User: The target is Enhancing lycopene biosynthesis protein 1, from Enterobacteriaceae.

Target sequence: MNWEIKNMLVCPDSGTAYAVAASPGDLDIIVWYKGSYFLRPGNMLTTSDLGLFVNGRQRDIELISCFPYTNSLWLYFQVRTECPGNNNQLLTNCPCEARCLFPYCPYGVPHNTPCLVT

Starting minibinder sequence: GEIEEFFDSLSDEDLDKVFEAFSLFYMMRGGKVKGRTSAEKREFLKRLAREYPKFSRNTIDILLNQ

Backbone model:
């Protein structure tokens, strides 16, 4: 079964993430997951008994749960996840780096990169 | 026991919420969903909760405690 990823959130305090996934039948779901791979808008997620595939490649994704999508549930997760990148507010450094359980920032901001004095 | 009592005591409204989420999870793992009647839905949920106890607890906590 194939799903298009429409949106994402990361939760640095738990090292887990959420995504909005849409089926061809206009069924949207929220996927709560962990692993080393982050689902991003535009990814095609394929679900099977052999595992989870993203754009045709098997990826390290472990499903924690799935929910029918509602705006209120997505907002609930949005306000409980404390990553500025979820709100497009990560620029050059991460103010939450010290509390972030992700070894690599899902939004591509360097960790442990102090401003060098020129 | 405790799992059976919990699912047997759910209102029809809460039963439908939980059934929908458990069905999505099971389908994403390649499973086939079964259950038309309230009794059949409760039996499906009990079986899934025994097979996936962490999933069951996490999902119920989110769906019924917000």

Expert: Every structure and outcome here comes from prediction rather than measurement.

User: I need a binder at least as good as the template, meaning the best design so far. Is the R29K mutant predicted to clear that bar?

Expert: Yes, it is predicted to surpass it. R29, in the binder's second helix, has no consistent contact with the target. K29 grazes the target's loop residues S48 and D49, and the binder's F25 now rests against target L63. Lysine may place its positive charge better near the acidic D49, though the contact is light. R29K joins the template.

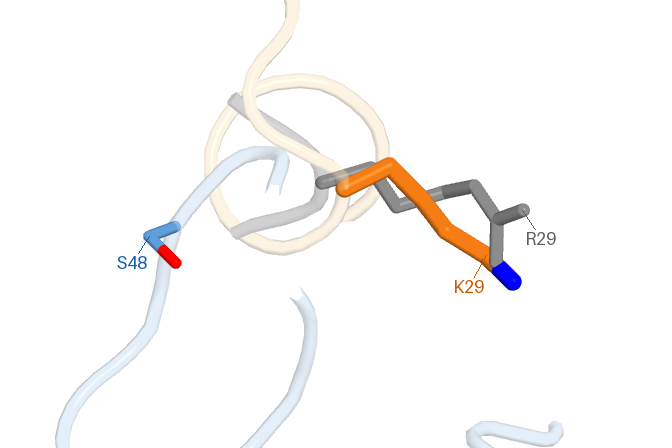
Close-up of R29K beside target S48, with the old side chain gray, the new one orange and target residues blue. These views use one predicted model apiece and draw its polar contacts as dashes; a bond that most other predictions lack is treated as absent in the text.

User: Would you expect L24S to destabilise the binder–target complex?

Expert: Yes, the complex is predicted to be greatly destabilised. L24, in the binder's second helix, nestles against target I29, F67 and P68, while serine only skims target I29, C66 and P68. The binder's F25 picks up target C66, but that probably cannot make up for leaving a small polar side chain against a greasy patch. The template keeps L24.

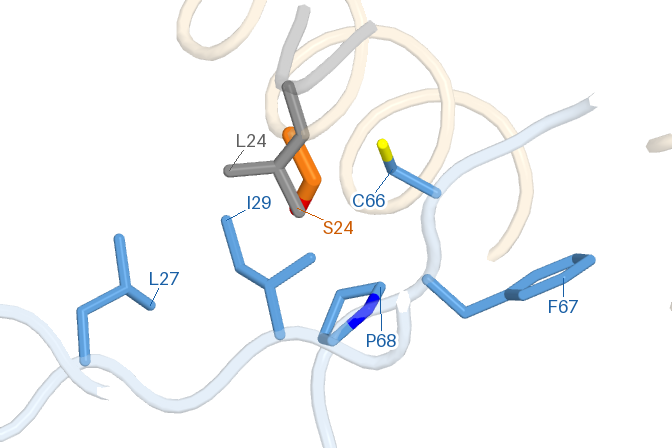
The L24S swap with target L27, I29, C66, F67 and P68.

User: Is the L63N mutant expected to keep, gain or lose binding?

Expert: It is expected to lose a great deal of binding. The binder's L63, in its fourth helix, lies against target F67. The mutant cannot be placed reliably on the target, so its new contacts are unknown. A plausible reading is that a polar amide is a poor substitute for leucine beside an aromatic ring. The swap is dropped.

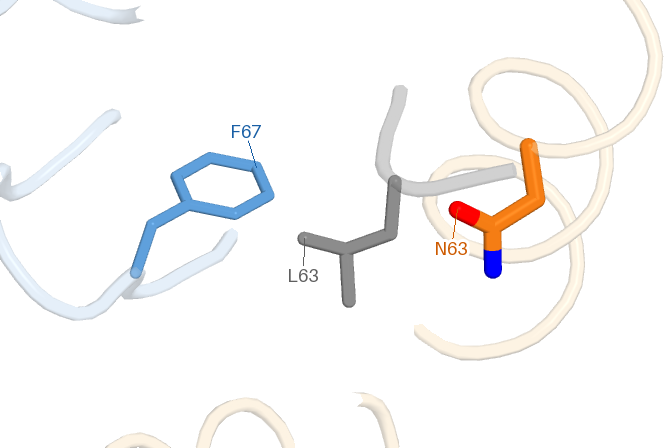
The L63N mutant laid onto the earlier design's pose, with target F67.

User: With Q66E, does the modelled binder become less sticky toward the target?

Expert: Yes, it is predicted to be less sticky. Q66, at the binder's tail end, leans on target Y76, whereas glutamate finds no lasting partner. The two side chains are similar in size, so the added negative charge may be what draws this one away from the ring and into water. Q66 stays.

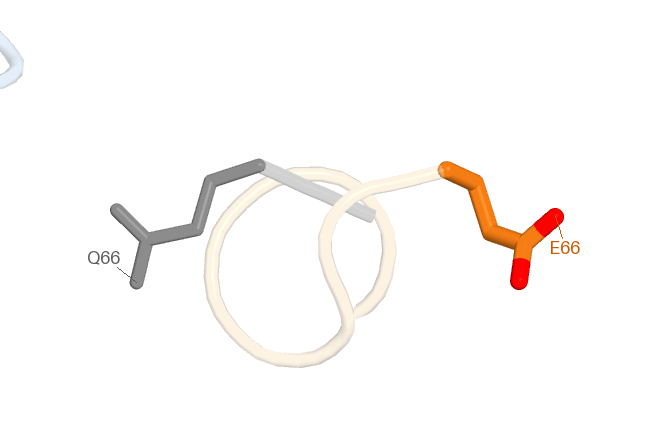
The Q66E swap, with the old binder laid onto the new pose and no target residue near enough to draw.

User: Is N58D predicted to be at least as good as the template?

Expert: Yes, it is predicted to roughly match it. N58, in the binder's fourth helix, meets target W32 and I64. Aspartate retains only W32, but the binder's F25 gains target I64 and its I62 gains target W32. These shifts may offset one another. With no clear advantage to the swap, the template keeps N58.

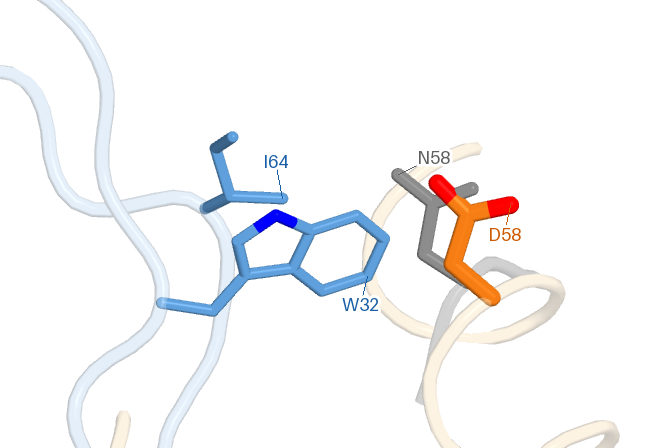
The N58D swap with target W32 and I64.

User: Would you expect L63Y to destabilise the complex?

Expert: Yes, the complex is predicted to be less stable. Tyrosine at binder position 63 sits against target F67, as leucine does. Elsewhere, binder A21 gains target F67 and binder I62 gains target W32, while binder F25 loses the target's own L63. The bulkier ring may nudge the binder into a poorer overall fit. The template retains leucine.

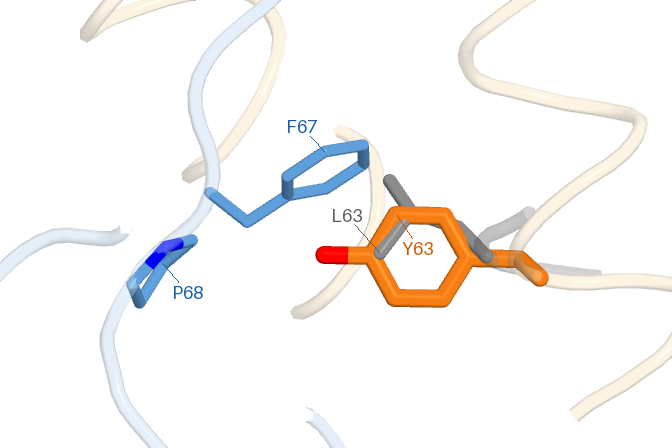
The L63Y swap with target F67 and P68.

User: Should I expect the F22M mutant to keep, gain or lose binding?

Expert: It is expected to lose binding. Neither phenylalanine nor methionine at this position in the binder's second helix makes sustained contact with the target, and the one addition is binder F25 meeting target C66. The contacts do not explain the loss, though F22 might support the binder's own fold. The swap is left out.

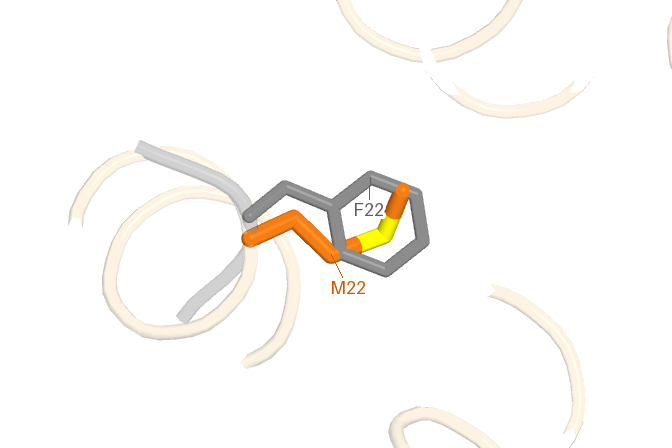
The F22M swap, with no target residue close enough to draw.

User: Does L24M make the binder less sticky in the predictions?

Expert: Yes, it is predicted to be far less sticky. Methionine keeps leucine's contacts with target I29 and P68 but misses F67, while the binder's I62 gains target W32. Both side chains are hydrophobic, which suggests that leucine's branched shape fits this patch better than a longer, more flexible chain. L24 remains.

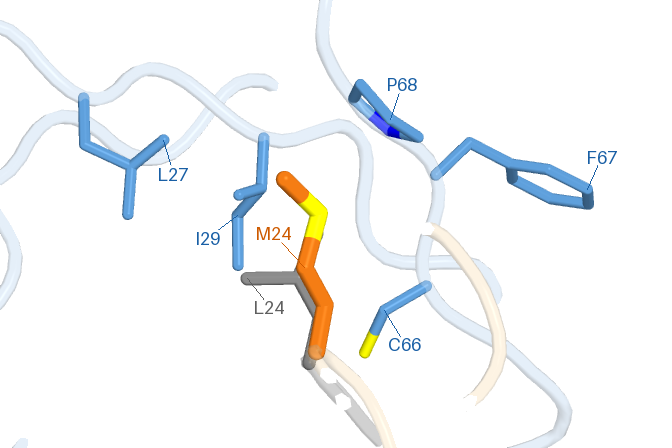
The L24M swap with target L27, I29, C66, F67 and P68.

User: With the template as the bar, is the A21S mutant predicted to clear it?

Expert: Yes, it is predicted to do better. A21, in the binder's second helix, only brushes target C66 and P68. Serine forms a hydrogen bond to the backbone of target C66. Its hydroxyl probably satisfies an available polar group on that strand while adding little bulk. The template now carries A21S along with R29K.

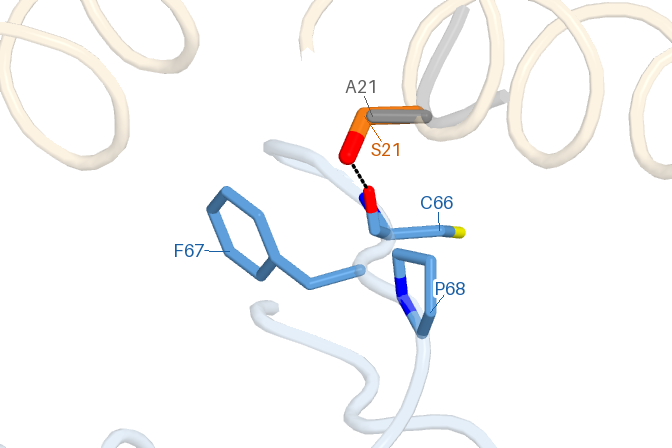
The A21S swap with target C66, F67 and P68.

User: On this new template, would you expect L24S to destabilise the complex?

Expert: Yes, the predicted destabilisation is large. Leucine's packing against target I29, F67 and P68 gives way to faint contact with I29 and C66. Binder S21 gains target F67, binder F25 gains target C66, and binder M28 gains target L45. These neighbours apparently cannot replace the nonpolar surface that leucine buries, and the template is unchanged.

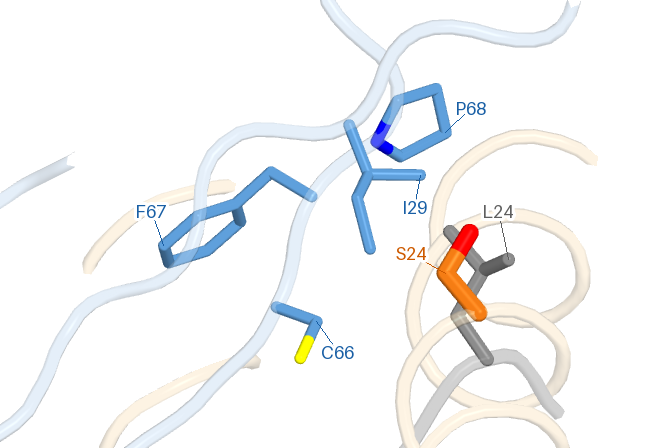
The L24S swap with target I29, C66, F67 and P68.

User: And is L24A expected to keep, gain or lose binding?

Expert: It is expected to lose binding, though less severely than L24S. Alanine also gives up the close fit against target I29, F67 and P68, and just reaches I29 and C66. The binder's S21 and F25 gain target F67 and C66 respectively. Alanine probably leaves the patch underfilled, but avoids the extra cost of putting a hydroxyl there. Leucine stays.

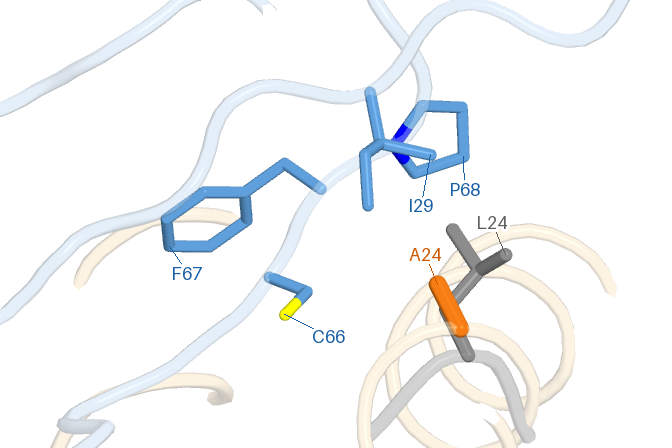
The L24A swap with target I29, C66, F67 and P68.

User: With I62A, is the binder predicted to become less sticky?

Expert: Yes, the prediction is a much less sticky binder. I62, in the binder's fourth helix, spans target F67 on a strand and target F77 on a helix. Alanine holds on to F67 alone. A single methyl group is probably too short to fill the space between the two rings. The template keeps I62.

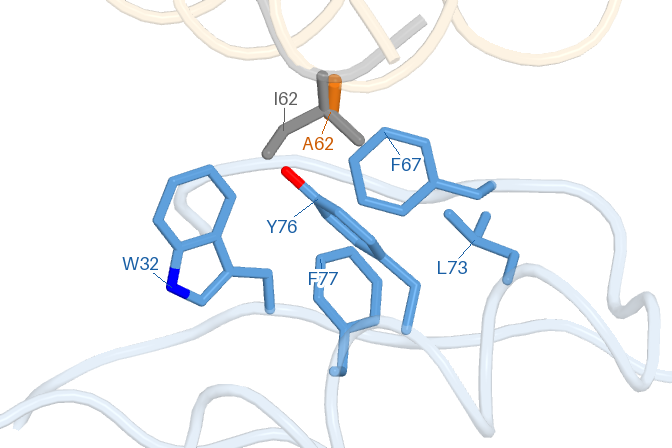
The I62A swap with target W32, F67, L73, Y76 and F77.

User: Is the F25Q mutant predicted to measure up to the template?

Expert: No, it is predicted to fall far short. F25, in the binder's second helix, presses against the target's L63. With glutamine, the modelled arrangement is too uncertain to read contacts from. Replacing a broad hydrophobic ring with a flexible polar chain may remove an important support against that strand. The swap is discarded.

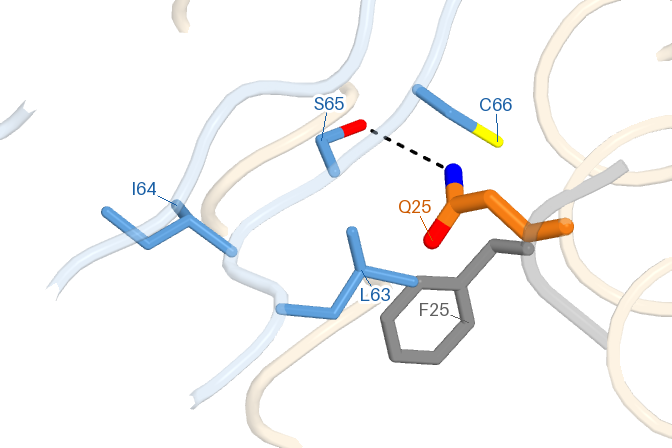
The F25Q swap with target L63, I64, S65 and C66.

User: Would you expect T59V to make the complex less stable?

Expert: Yes, it is predicted to be much less stable. T59, in the binder's fourth helix, forms a hydrogen bond to target S65, whereas valine merely grazes target S65 and F67. Binder N58 also loses target I64, although binder I62 gains target Y76. Valine is nearly threonine's shape, with a methyl in place of the hydroxyl, so the missing hydrogen bond is the likely cause. T59 stays.

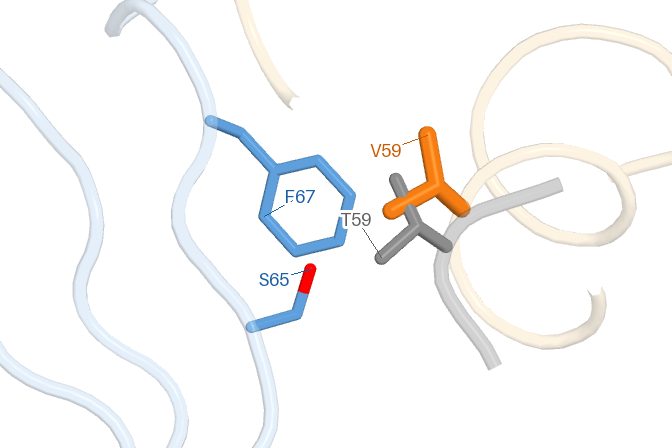
The T59V swap with target S65 and F67.

User: Do the predictions have E20V keeping, gaining or losing binding?

Expert: It is expected to keep about the same binding. Both glutamate and valine at this position in the binder's second helix rest on target P68. That suggests the contact relies on the side chain's carbon atoms and has little need for the charge. The template keeps E20.

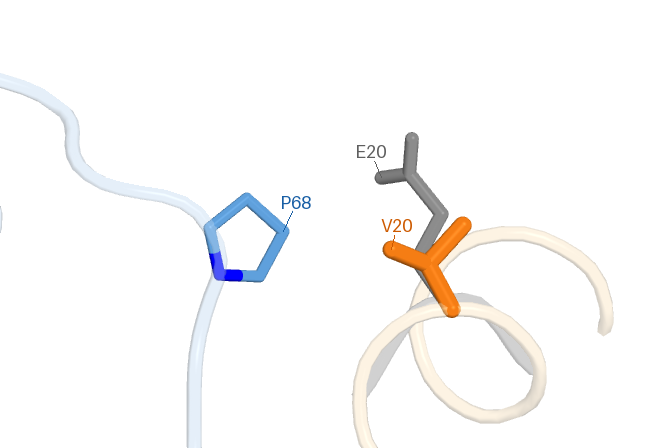
The E20V swap with target P68.

User: Now that the template has S21, does L24M make the modelled binder less sticky?

Expert: Yes, it is predicted to be less sticky, by a smaller margin than on the earlier template. Here methionine covers all of leucine's target partners, I29, F67 and P68, and adds target L27. The contacts alone do not explain the loss. Methionine may fit less snugly or pay more for being held still. The swap is not kept.

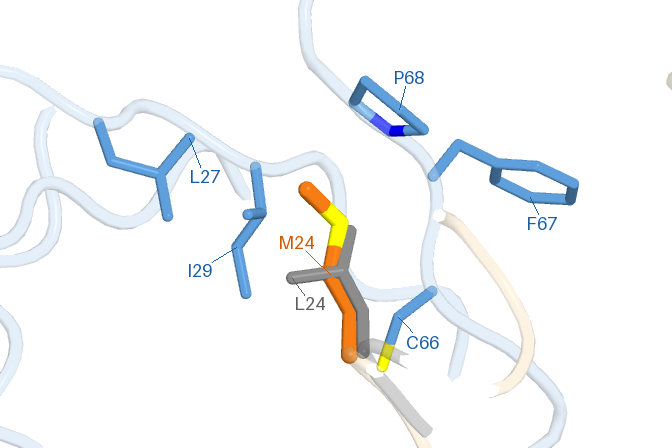
The L24M swap among target L27, I29, C66, F67 and P68.

User: I need a mutant that at least equals the template. Is F25V predicted to do that?

Expert: No, it is predicted to miss by a wide margin. Binder F25 lies against target L63, but the valine mutant yields no trustworthy placement on the target. Since glutamine fares similarly, hydrophobic character alone seems insufficient here, and the ring's size and reach probably matter. F25 remains.

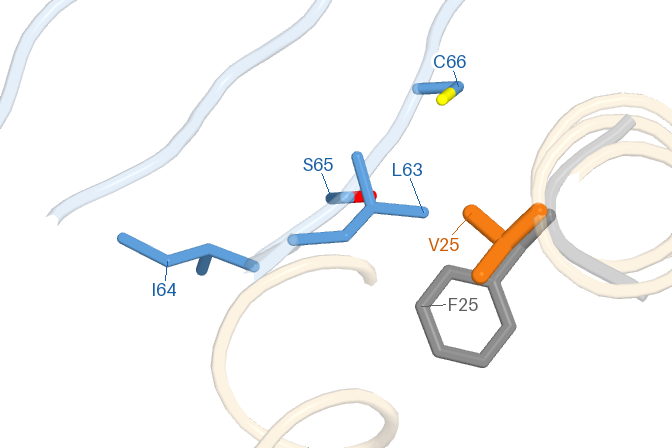
The F25V swap with target L63, I64, S65 and C66.

User: Would you expect F55M to destabilise the complex?

Expert: No, the complex is predicted to be stabilised. Phenylalanine and methionine at this position in the binder's fourth helix both sit against target S65, so the contacts offer no clear explanation. A slimmer, flexible chain may settle more easily against that small residue. F55M joins A21S and R29K in the template.

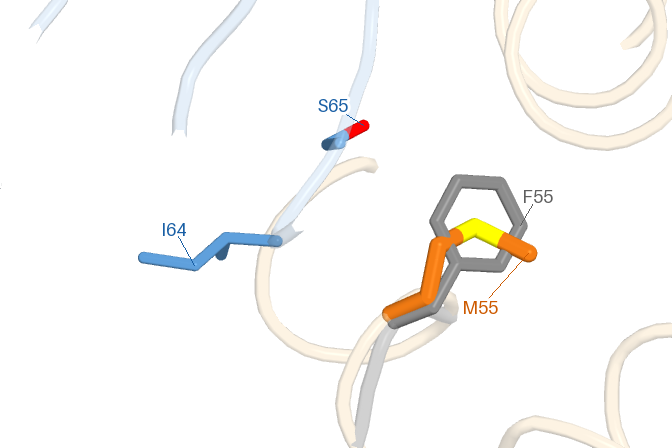
The F55M swap with target I64 and S65.

User: Is the G30L mutant expected to keep, gain or lose binding?

Expert: It is expected to suffer a large loss of binding. G30, in a binder loop, lightly touches target S48 and D49. Leucine makes no dependable target contact, although binder T59 gains target F67. Glycine allows backbone angles that other residues resist, so leucine may distort the turn or be too bulky beside the target's loop. The template keeps G30.

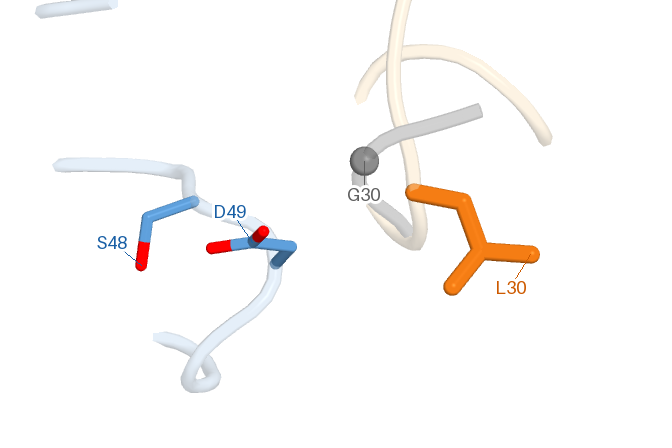
The G30L swap with target S48 and D49.

User: Which design comes out best overall?

Expert: The design carrying A21S, R29K and F55M. It is predicted to bind far better than the starting design, and its interface is modelled with confidence.

Final sequence: GEIEEFFDSLSDEDLDKVFESFSLFYMMKGGKVKGRTSAEKREFLKRLAREYPKMSRNTIDILLNQ

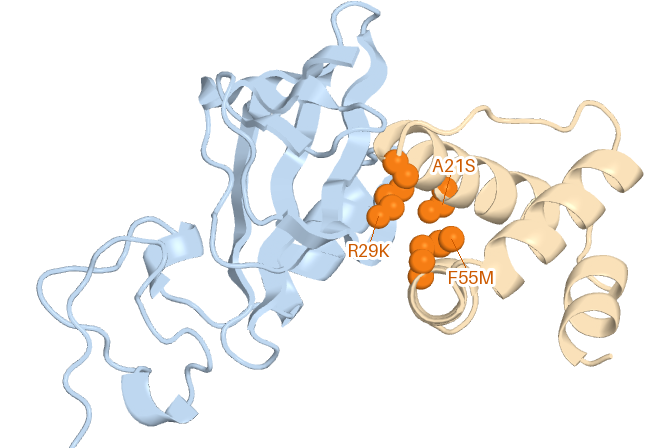
The whole final complex, with the target pale blue, the binder pale orange and side chains that differ from the start as orange spheres.

User: What does this target want from a binder?

Expert: The predictions favor well-fitted hydrophobic side chains on two binder helices. On the second helix, L24 covers target I29, F67 and P68, and beats serine, alanine and methionine. Binder F25 lies along target L63, I64 and S65 in the final model and appears to need its large ring. Binder M28 reaches target W3, I29, T47, L63 and C66, though no swap tests it. On the fourth helix, I62 meets target W32, F67 and F77, and the binder's L63 suits target F67 better than asparagine or tyrosine does.

They also favor small hydroxyl side chains facing the target's strand, with binder S21 bonding to the backbone of target C66 and binder T59 to target S65. Elsewhere, the preferred binder residues are K29 near target S48 and D49, M55 against target S65, and a neutral Q66, which forms a hydrogen bond to target Y76 in the final model. Binder positions 20 and 58 tolerate valine and aspartate respectively.

The predictions argue against shrinking the binder's hydrophobic anchors at 24, 25 and 62, putting polar side chains at 24, 25 or 63, removing the hydroxyl at 59, or adding negative charge at 66. They also favor keeping the binder's F22 and G30, even though these make little or no contact with the target.